The target was a dodecin domain-containing protein from an Acidimicrobiia bacterium. Its binding site comprised one face of a helix, the strands beside it and a few adjoining loop residues.

Target sequence: MNAVTKTVRLSGGSERSIEDAISTVLARAATSIEDIASFEIVRVGGEVSPSGVPSSYDVTLDITFNVRENP

Starting antibody Fv: VH: EVQLVESGGGLIQPGGSLRLSCSASEFTVSDHLMTWVRQAPGKGLEWVSIIDIEGDTNYADSVKGRFSISRDDSRNTLYLQMNSLRAEDTAVYYCARLYNPFNFSPHSEPKDIWGQGTMVTVSS VL: QSALTQPPSASGSPGQSVTISCTGTRSDSRAYNFISWYQQHPGKAPKLIISENDKRPSGVPARFSGSKSGNRASLTVSGLQTEDEADYYCSSYLLLENRLVFGTGTKVTVL

Folding the sequences together gives this model.
């Protein structure tokens, strides 16, 4: 069990859903970050089409990951 | 148009100081990952410094302690303050807005904005 | 050290394919998360031609393609044309270090 965590703030979007935006940000983060433990939504937004429905979603996440203490 | 324009290059003696400016048009500098990259004559690209959207900065080891990156939101301009200049700092200096795969929008495409470069020559 | 190593040169005749490698010197599994490729003609700023290992920005010809496997990325220029003669650099943004790295560069010559 790691005693040390770090947090980074990353963002991304989706034309499909808020959940897809979150999943995509986390997947990209996982290319660089081992041992992602949790996330927190800092912001959710989106664009609205001329017909009045959401056309895109964007999220900003605080992503917390465990860091192995360097000897 | 969306563009970056560097200025402030020139001839300087070793030990001197110079400040480069990078003016942005049609986007806000503090919303993006911004960097300075240099290229000595006949050589490859060398990263110099970066500032992220949180304002966190980093520097290549070769310039740490001598160079300082900053931005001025009121002027929408990125700066590189270069102190204690050496002959090996002679290069064309580019500023760039980098596409960041970790900070993207659903409509964005991978696209950088690069300036034309400004030449810095450090010579007696 | 986060150096990205490329061959210093590569060449091909018009219509042939040229592949340029980009190999990381770090041994950890996260050394290269996303690789970008830049084309640079003499006297010009670098131009982004591949991002995120294999994504081609709008306006970049389809003959440019990228791939990545492990610590090695590749840029392939198929159907080589004379205007493809340029210097090519791989690059990566190292998120946790807030640091950008460039490869050593490859001069492509069209014979």
């Amino acid at each position: 069990m790691n005693a040390v965590t770090k947090t980074v703030r990353l963002s991304g979007g989706s034309e499909r859903s808020i959940e897809d935006a979150i999943s995509t940000v986390l997947a990209r983060a996982a290319t660089s970050i081992e041992d992602i433990a949790s996330f927190e939504i800092v912001r959710v937004g989106g664009e609205v089409s001329p017909s009045g429905v959401p056309s895109s979603y964007d999220v900003t996440l605080d992503i917390t990951f465990n860091v192995r203490e360097n000897p | 148009e969306v563009q970056l324009v560097e200025s402030g290059g020139g001839l300087i003696q070793p030990g001197g100081s110079l400040r480069l400016s990078c003016s942005a048009s049609e986007f806000t500098v503090s919303d993006h990952l911004m960097t300075w990259v240099r290229q000595a004559p006949g050589k490859g690209l060398e990263w110099v410094s970066i500032i992220d959207i949180e304002g966190d900065t980093n520097y290549a080891d070769s310039v740490k302690g001598r160079f300082s990156i900053s931005r001025d939101d009121s002027r929408n301009t990125l700066y590189l303050q270069m102190n204690s200049l050496r002959a090996e700092d002679t290069a064309v200096y580019y500023c760039a807005r980098l596409y960041n795969p970790f900070n993207f929008s659903p409509h964005s495409e991978p696209k950088d904005i690069w300036g034309q470069g400004t030449m810095v020559t450090v010579s007696s | 050290q986060s150096a990205l190593t490329q061959p210093p040169s590569a060449s091909g005749s018009p219509g042939q394919s040229v592949t340029i490698s980009c190999t990381g010197t770090r041994s950890d599994s996260r050394a290269y998360n996303f690789i970008s490729w830049y084309q640079q003609h003499p006297g010009k700023a670098p131009k982004l031609i591949i991002s995120e290992n294999d994504k081609r920005p709008s306006g970049v010809p389809a003959r440019f393609s990228g791939s990545k496997s492990g610590n090695r990325a590749s840029l392939t220029v198929s159907g080589l044309q004379t205007e493809d003669e340029a210097d090519y650099y791989c690059s990566s943004y190292l998120l946790l270090e807030n640091r950008l790295v460039f490869g050593t560069g490859t001069k492509v010559t069209v014979l």

Residues are numbered sequentially along each chain, not by an antibody convention. All structures and binding effects described here were computed and have yet to be tested by experiment.

In the starting model, CDR-H3 supplied most of the interface. Heavy F102 and F104 made backbone hydrogen bonds with target strand residue S11, and the heavy F104 ring lay between target G12 and G13 on the strand and T24, V25 and R28 on the helix. CDR-L1 met the end of that helix, while CDR-L3 covered the hydrophobic target residues L10, I33 and F65.

Round 1 tested light R30L in CDR-L1, and predicted binding was essentially unchanged. The arginine had hydrogen-bonded to the backbone of target A30 and rested against T31, S32 and E34, whereas leucine made no lasting contact. Those interactions appeared dispensable, although a new backbone hydrogen bond from light Y32 to target S32 may have compensated. The substitution was not kept.

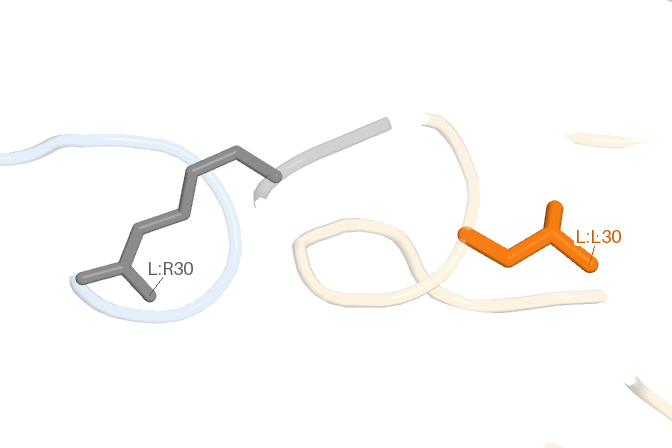
Light R30L is shown with the old binder laid onto the new pose, the old side chain gray and the new one orange; target residues, blue in close-ups, are too distant to appear here. Each close-up shows one of several predicted models, with close polar atoms joined by dashes; some don't hold up in repeat predictions, and the text doesn't count them.

In round 2, light L96K in CDR-L3 ranked worse. Lysine retained the leucine's contacts with target I33 and F65 and added a backbone hydrogen bond to target K6, but heavy Y99 and H107 lost their bonds to target R28 and E47, respectively. A charged side chain was probably a poor match for this hydrophobic patch.

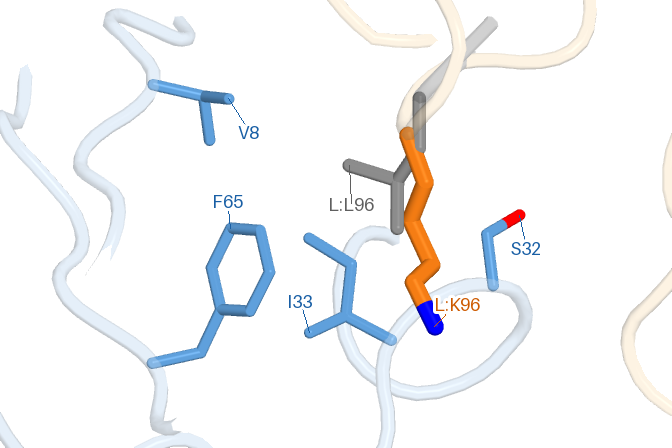
Light L96K is shown with target V8, S32, I33 and F65.

Light L95I, at the neighboring position, reduced predicted binding in round 3. Both isomers touched target L10, and the mixed gains and losses elsewhere offered no clear explanation. Branching closer to the backbone may have fitted less well.

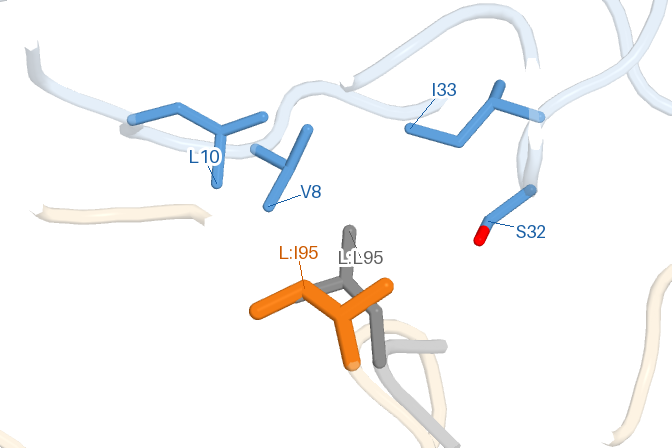
Light L95I is shown with target V8, L10, S32 and I33.

Round 4 introduced light L95V, which was also predicted to be harmful. The shorter valine only grazed target L10, and heavy F102 lost contact with target R28. Together with the isoleucine result, this suggested that the position needed leucine's shape as well as its hydrophobicity.

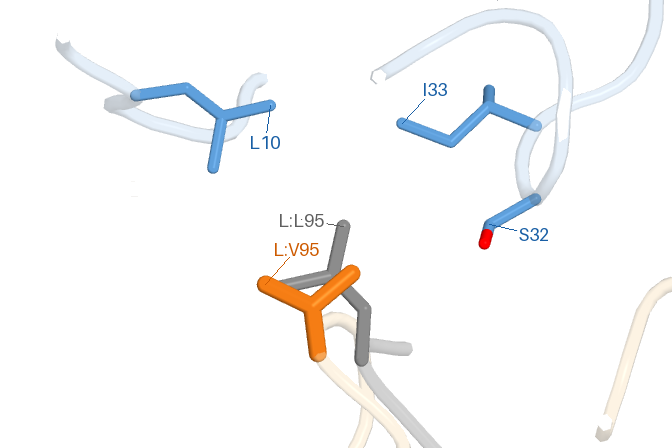
Light L95V is shown with target L10, S32 and I33.

Round 5 combined heavy P101Y and heavy F104Y in CDR-H3, and the pair ranked better. Heavy Y101 kept the proline's backbone hydrogen bond to target R28 and also packed against that arginine, a favorable partner for an aromatic ring. Heavy Y104 preserved the backbone pairing with target S11 and most of the phenylalanine's packing, while adding a hydrogen bond to the backbone of target G13.

Nearby, heavy N103 took over from heavy F102 in contacting target L10 and the S11 backbone, and heavy Y99 lost its bond to target R28. This round alone could not apportion the gain between the two substitutions. Both entered the parent sequence, the best design so far and the basis for subsequent changes.

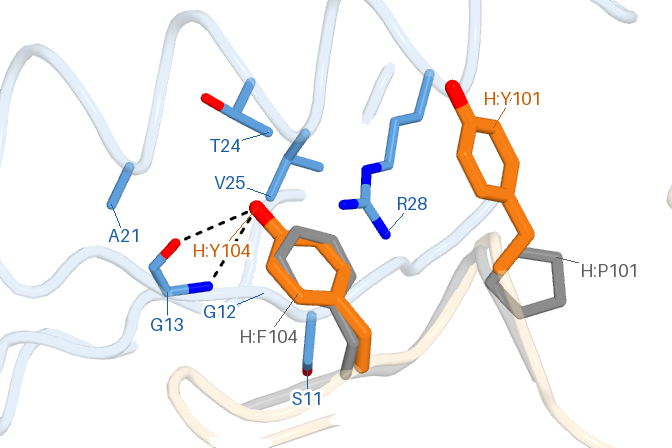
Heavy P101Y and F104Y are shown with target S11, G12, G13, A21, T24, V25 and R28.

In round 6, heavy Y104I ranked far worse than the new parent sequence. Isoleucine retained the backbone pairing with target S11 and touched R28, but gave up the contacts with G12, G13, T24 and V25. Glycines leave room above a strand, and a compact aliphatic group apparently could not fill that space as a flat ring did.

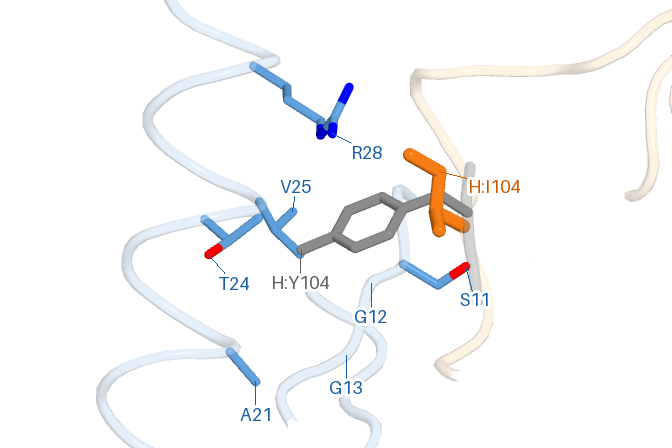
Heavy Y104I is shown among target S11, G12, G13, T24, V25 and R28.

Light F34S in CDR-L1 improved predicted binding in round 7. The phenylalanine had leaned on target T31, whereas serine had no persistent target contact. Heavy Y99 regained its hydrogen bond to target R28, and light R30 lost contact with target S32. Removing the bulky ring may have let CDR-H3 settle more favorably, though the contacts did not establish this. The substitution joined the parent sequence.

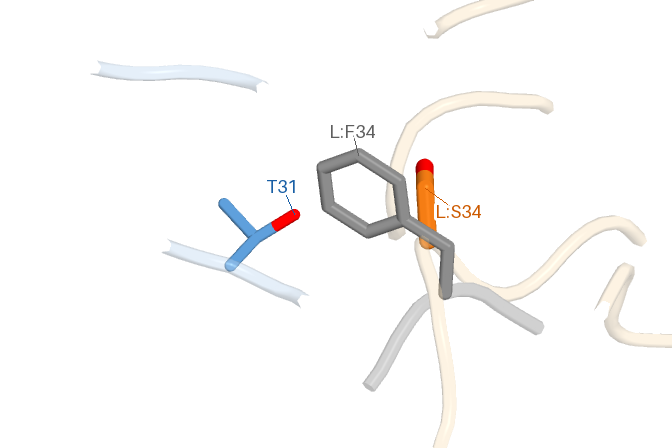
Light F34S is shown beside target T31.

Round 8 made the reversion heavy Y101P, and predicted binding was greatly reduced. Proline kept the backbone hydrogen bond to target R28 but lost the packing against it, and the return of heavy F102's earlier contacts with target L10 and S11 did not compensate. Because heavy Y104 remained in place, this showed that heavy Y101 mattered in its own right, probably through its ring's contact with the arginine.

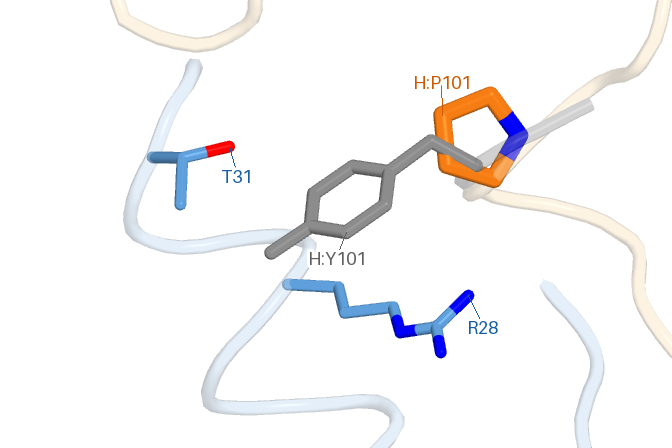
Heavy Y101P is shown with target R28 and T31.

Heavy P106Y, further along CDR-H3, was predicted to be very harmful in round 9. Proline had rested on target G13, S56 and D58. Tyrosine lost D58 but reached S14 and E15, hydrogen-bonding to the latter as heavy H107 lost its own bond to that glutamate. The added contacts may have been outweighed by the loss of proline's restraint on the loop.

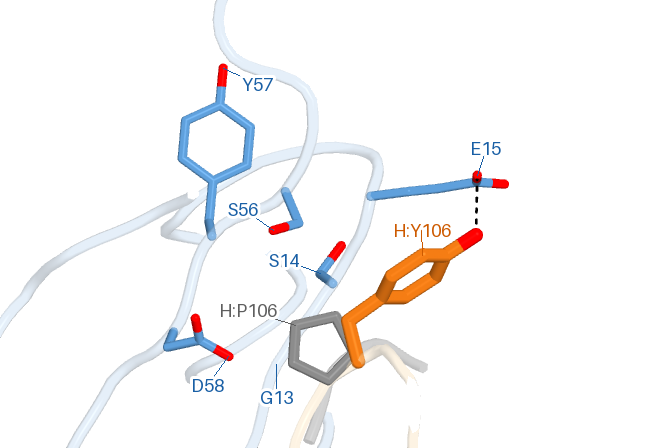
Heavy P106Y is shown with target G13, S14, E15, S56, Y57 and D58.

In round 10, heavy Y104N ranked far worse. Asparagine maintained the backbone pairing with target S11 and hydrogen-bonded to R28, but the tyrosine's packing across strand and helix disappeared, along with its bond to G13. A small polar group seemed unable to replace that buried surface.

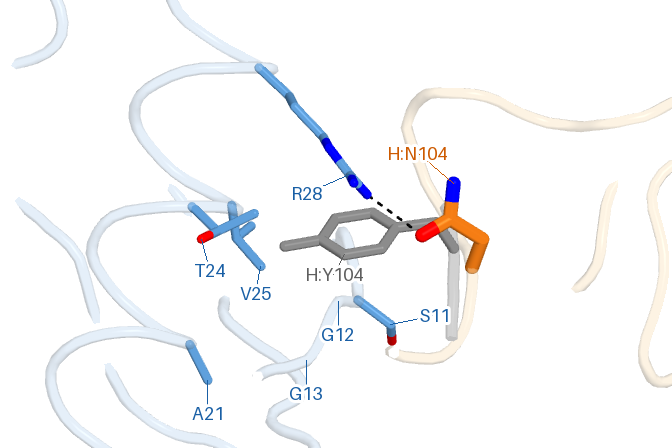
Heavy Y104N is shown among target S11, G12, G13, T24, V25 and R28.

Round 11 tested heavy Y99L in CDR-H3, which sharply reduced predicted binding. Leucine lost the tyrosine's hydrogen bond to target R28 and found no stable contact of its own. Heavy Y104 also lost its hold on target G12 and G13, suggesting that heavy Y99 helped position the rest of the loop.

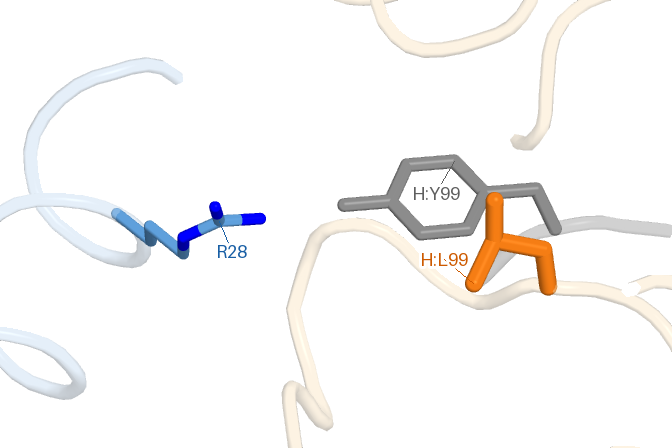
Heavy Y99L is shown with target R28.

Light Y32F in CDR-L1 was predicted to be harmless in round 12. Neither ring engaged the target consistently, so the hydroxyl presumably contributed little. The hydrogen bonds from heavy Y99 to target R28 and from heavy H107 to target E15 dropped out without evident cost. The parent sequence stayed as it was.

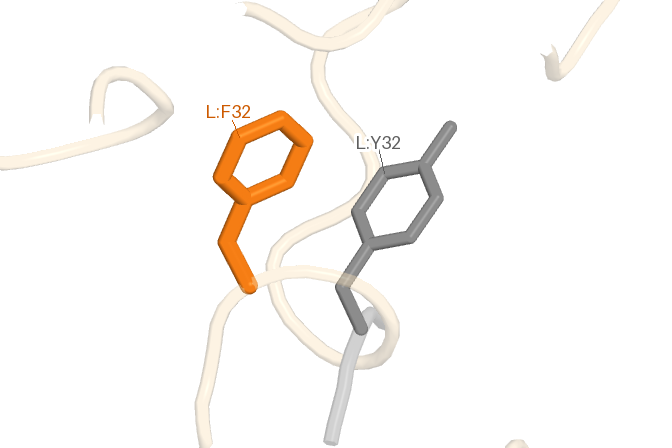
Light Y32F is shown with the old binder laid onto the new pose and no target residue near enough to draw.

With heavy Y104Q in round 13, the design ranked far worse. Like asparagine, glutamine kept the backbone pairing with target S11 and bonded to R28 but reproduced none of the ring's packing. A longer amide was evidently no substitute for an aromatic surface.

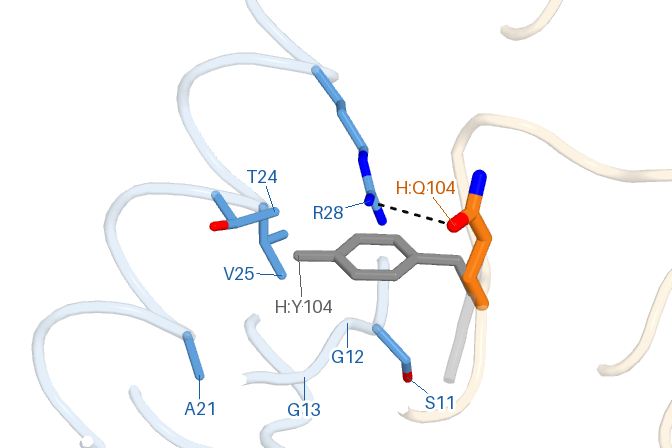
Heavy Y104Q is shown among target S11, G12, G13, T24, V25 and R28.

Round 14 paired heavy Y99R with heavy Y104N, and predicted binding was greatly reduced. The modelled pose was too uncertain for its contacts to be interpreted. Heavy Y104N had already been very unfavorable alone, so the arginine's own effect remained unknown.

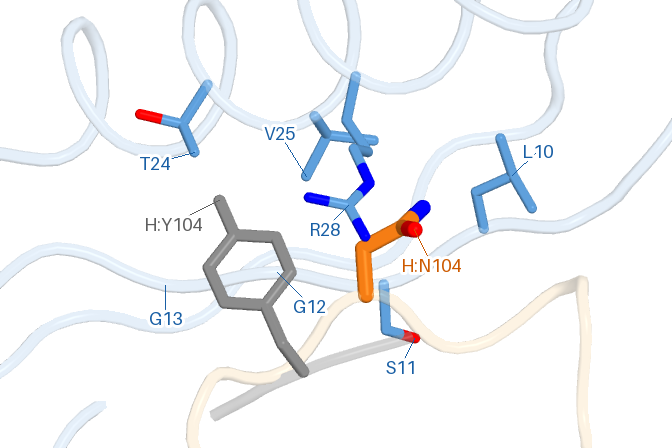
Heavy Y104N is shown with target L10, S11, G12, G13, T24, V25 and R28.

In round 15, heavy Y99F was predicted to be very harmful. Removing just the hydroxyl abolished the bond to target R28, and heavy Y104 again lost its contacts with target G12 and G13. Since the R28 bond had also been absent in rounds 5 and 12, the disturbance of heavy Y104 seemed a better explanation than that bond alone.

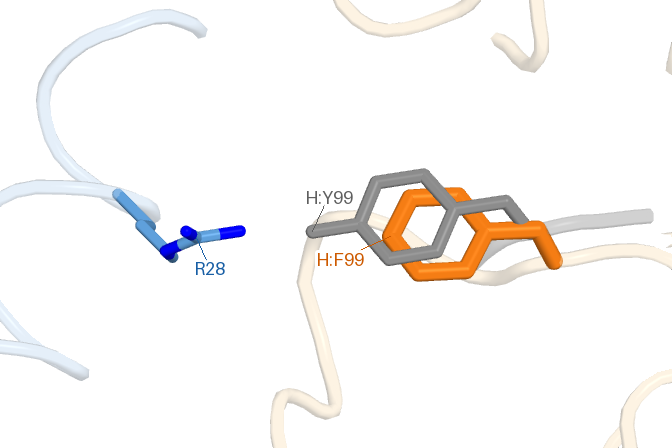
Heavy Y99F is shown with target R28.

Light L95Y ranked far worse in round 16. Leucine had contacted both target L10 and I33 in this parent sequence, whereas tyrosine kept only L10. Among other losses, the adjacent light L96 no longer touched target F65. The larger, more polar ring probably disrupted the fit of CDR-L3 on the hydrophobic patch.

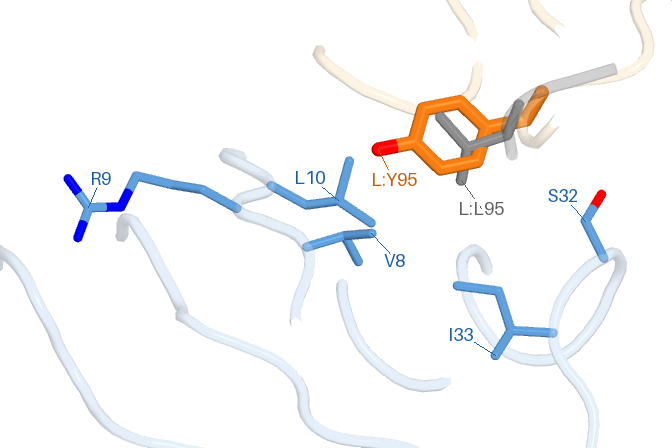
Light L95Y is shown with target V8, R9, L10, S32 and I33.

The best design overall was the parent sequence established in round 7, carrying heavy P101Y, heavy F104Y and light F34S. It ranked far better than the starting antibody, and its interface was predicted with confidence.

Final sequence: VH: EVQLVESGGGLIQPGGSLRLSCSASEFTVSDHLMTWVRQAPGKGLEWVSIIDIEGDTNYADSVKGRFSISRDDSRNTLYLQMNSLRAEDTAVYYCARLYNYFNYSPHSEPKDIWGQGTMVTVSS VL: QSALTQPPSASGSPGQSVTISCTGTRSDSRAYNSISWYQQHPGKAPKLIISENDKRPSGVPARFSGSKSGNRASLTVSGLQTEDEADYYCSSYLLLENRLVFGTGTKVTVL

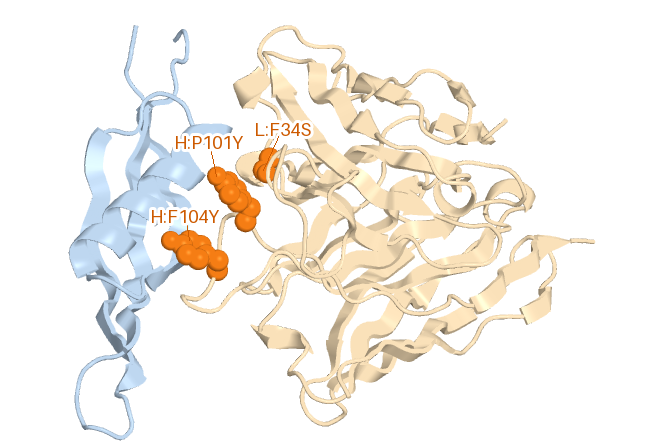
The whole final complex is shown with the target pale blue, the binder pale orange and the side chains that differ from the start as orange spheres.

Overall, the predictions favored a binder whose CDR-H3 paired with the target strand at S11 and gathered aromatic residues around target R28. Heavy position 104 called for a ring spanning the strand glycines and the helix. Tyrosine there added a hydrogen bond, although its advantage over phenylalanine was never tested alone. Tyrosine was also preferred at heavy 101, against R28, and at heavy 99, where it appeared to support the loop. Proline was favored over tyrosine at heavy 106, next to heavy H107 and its bonds to target E15 and E47. On the light chain, leucines at 95 and 96 best suited target L10, I33 and F65, a small serine was preferred to phenylalanine at 34, and positions 30 and 32 tolerated the changes tried.

The predictions argued against aliphatic or amide side chains at heavy 104, proline at heavy 101, and leucine or phenylalanine at heavy 99. They also disfavored beta-branched residues or tyrosine at light 95, and lysine at light 96. New hydrogen bonds did not make up for lost aromatic packing at the center of the site.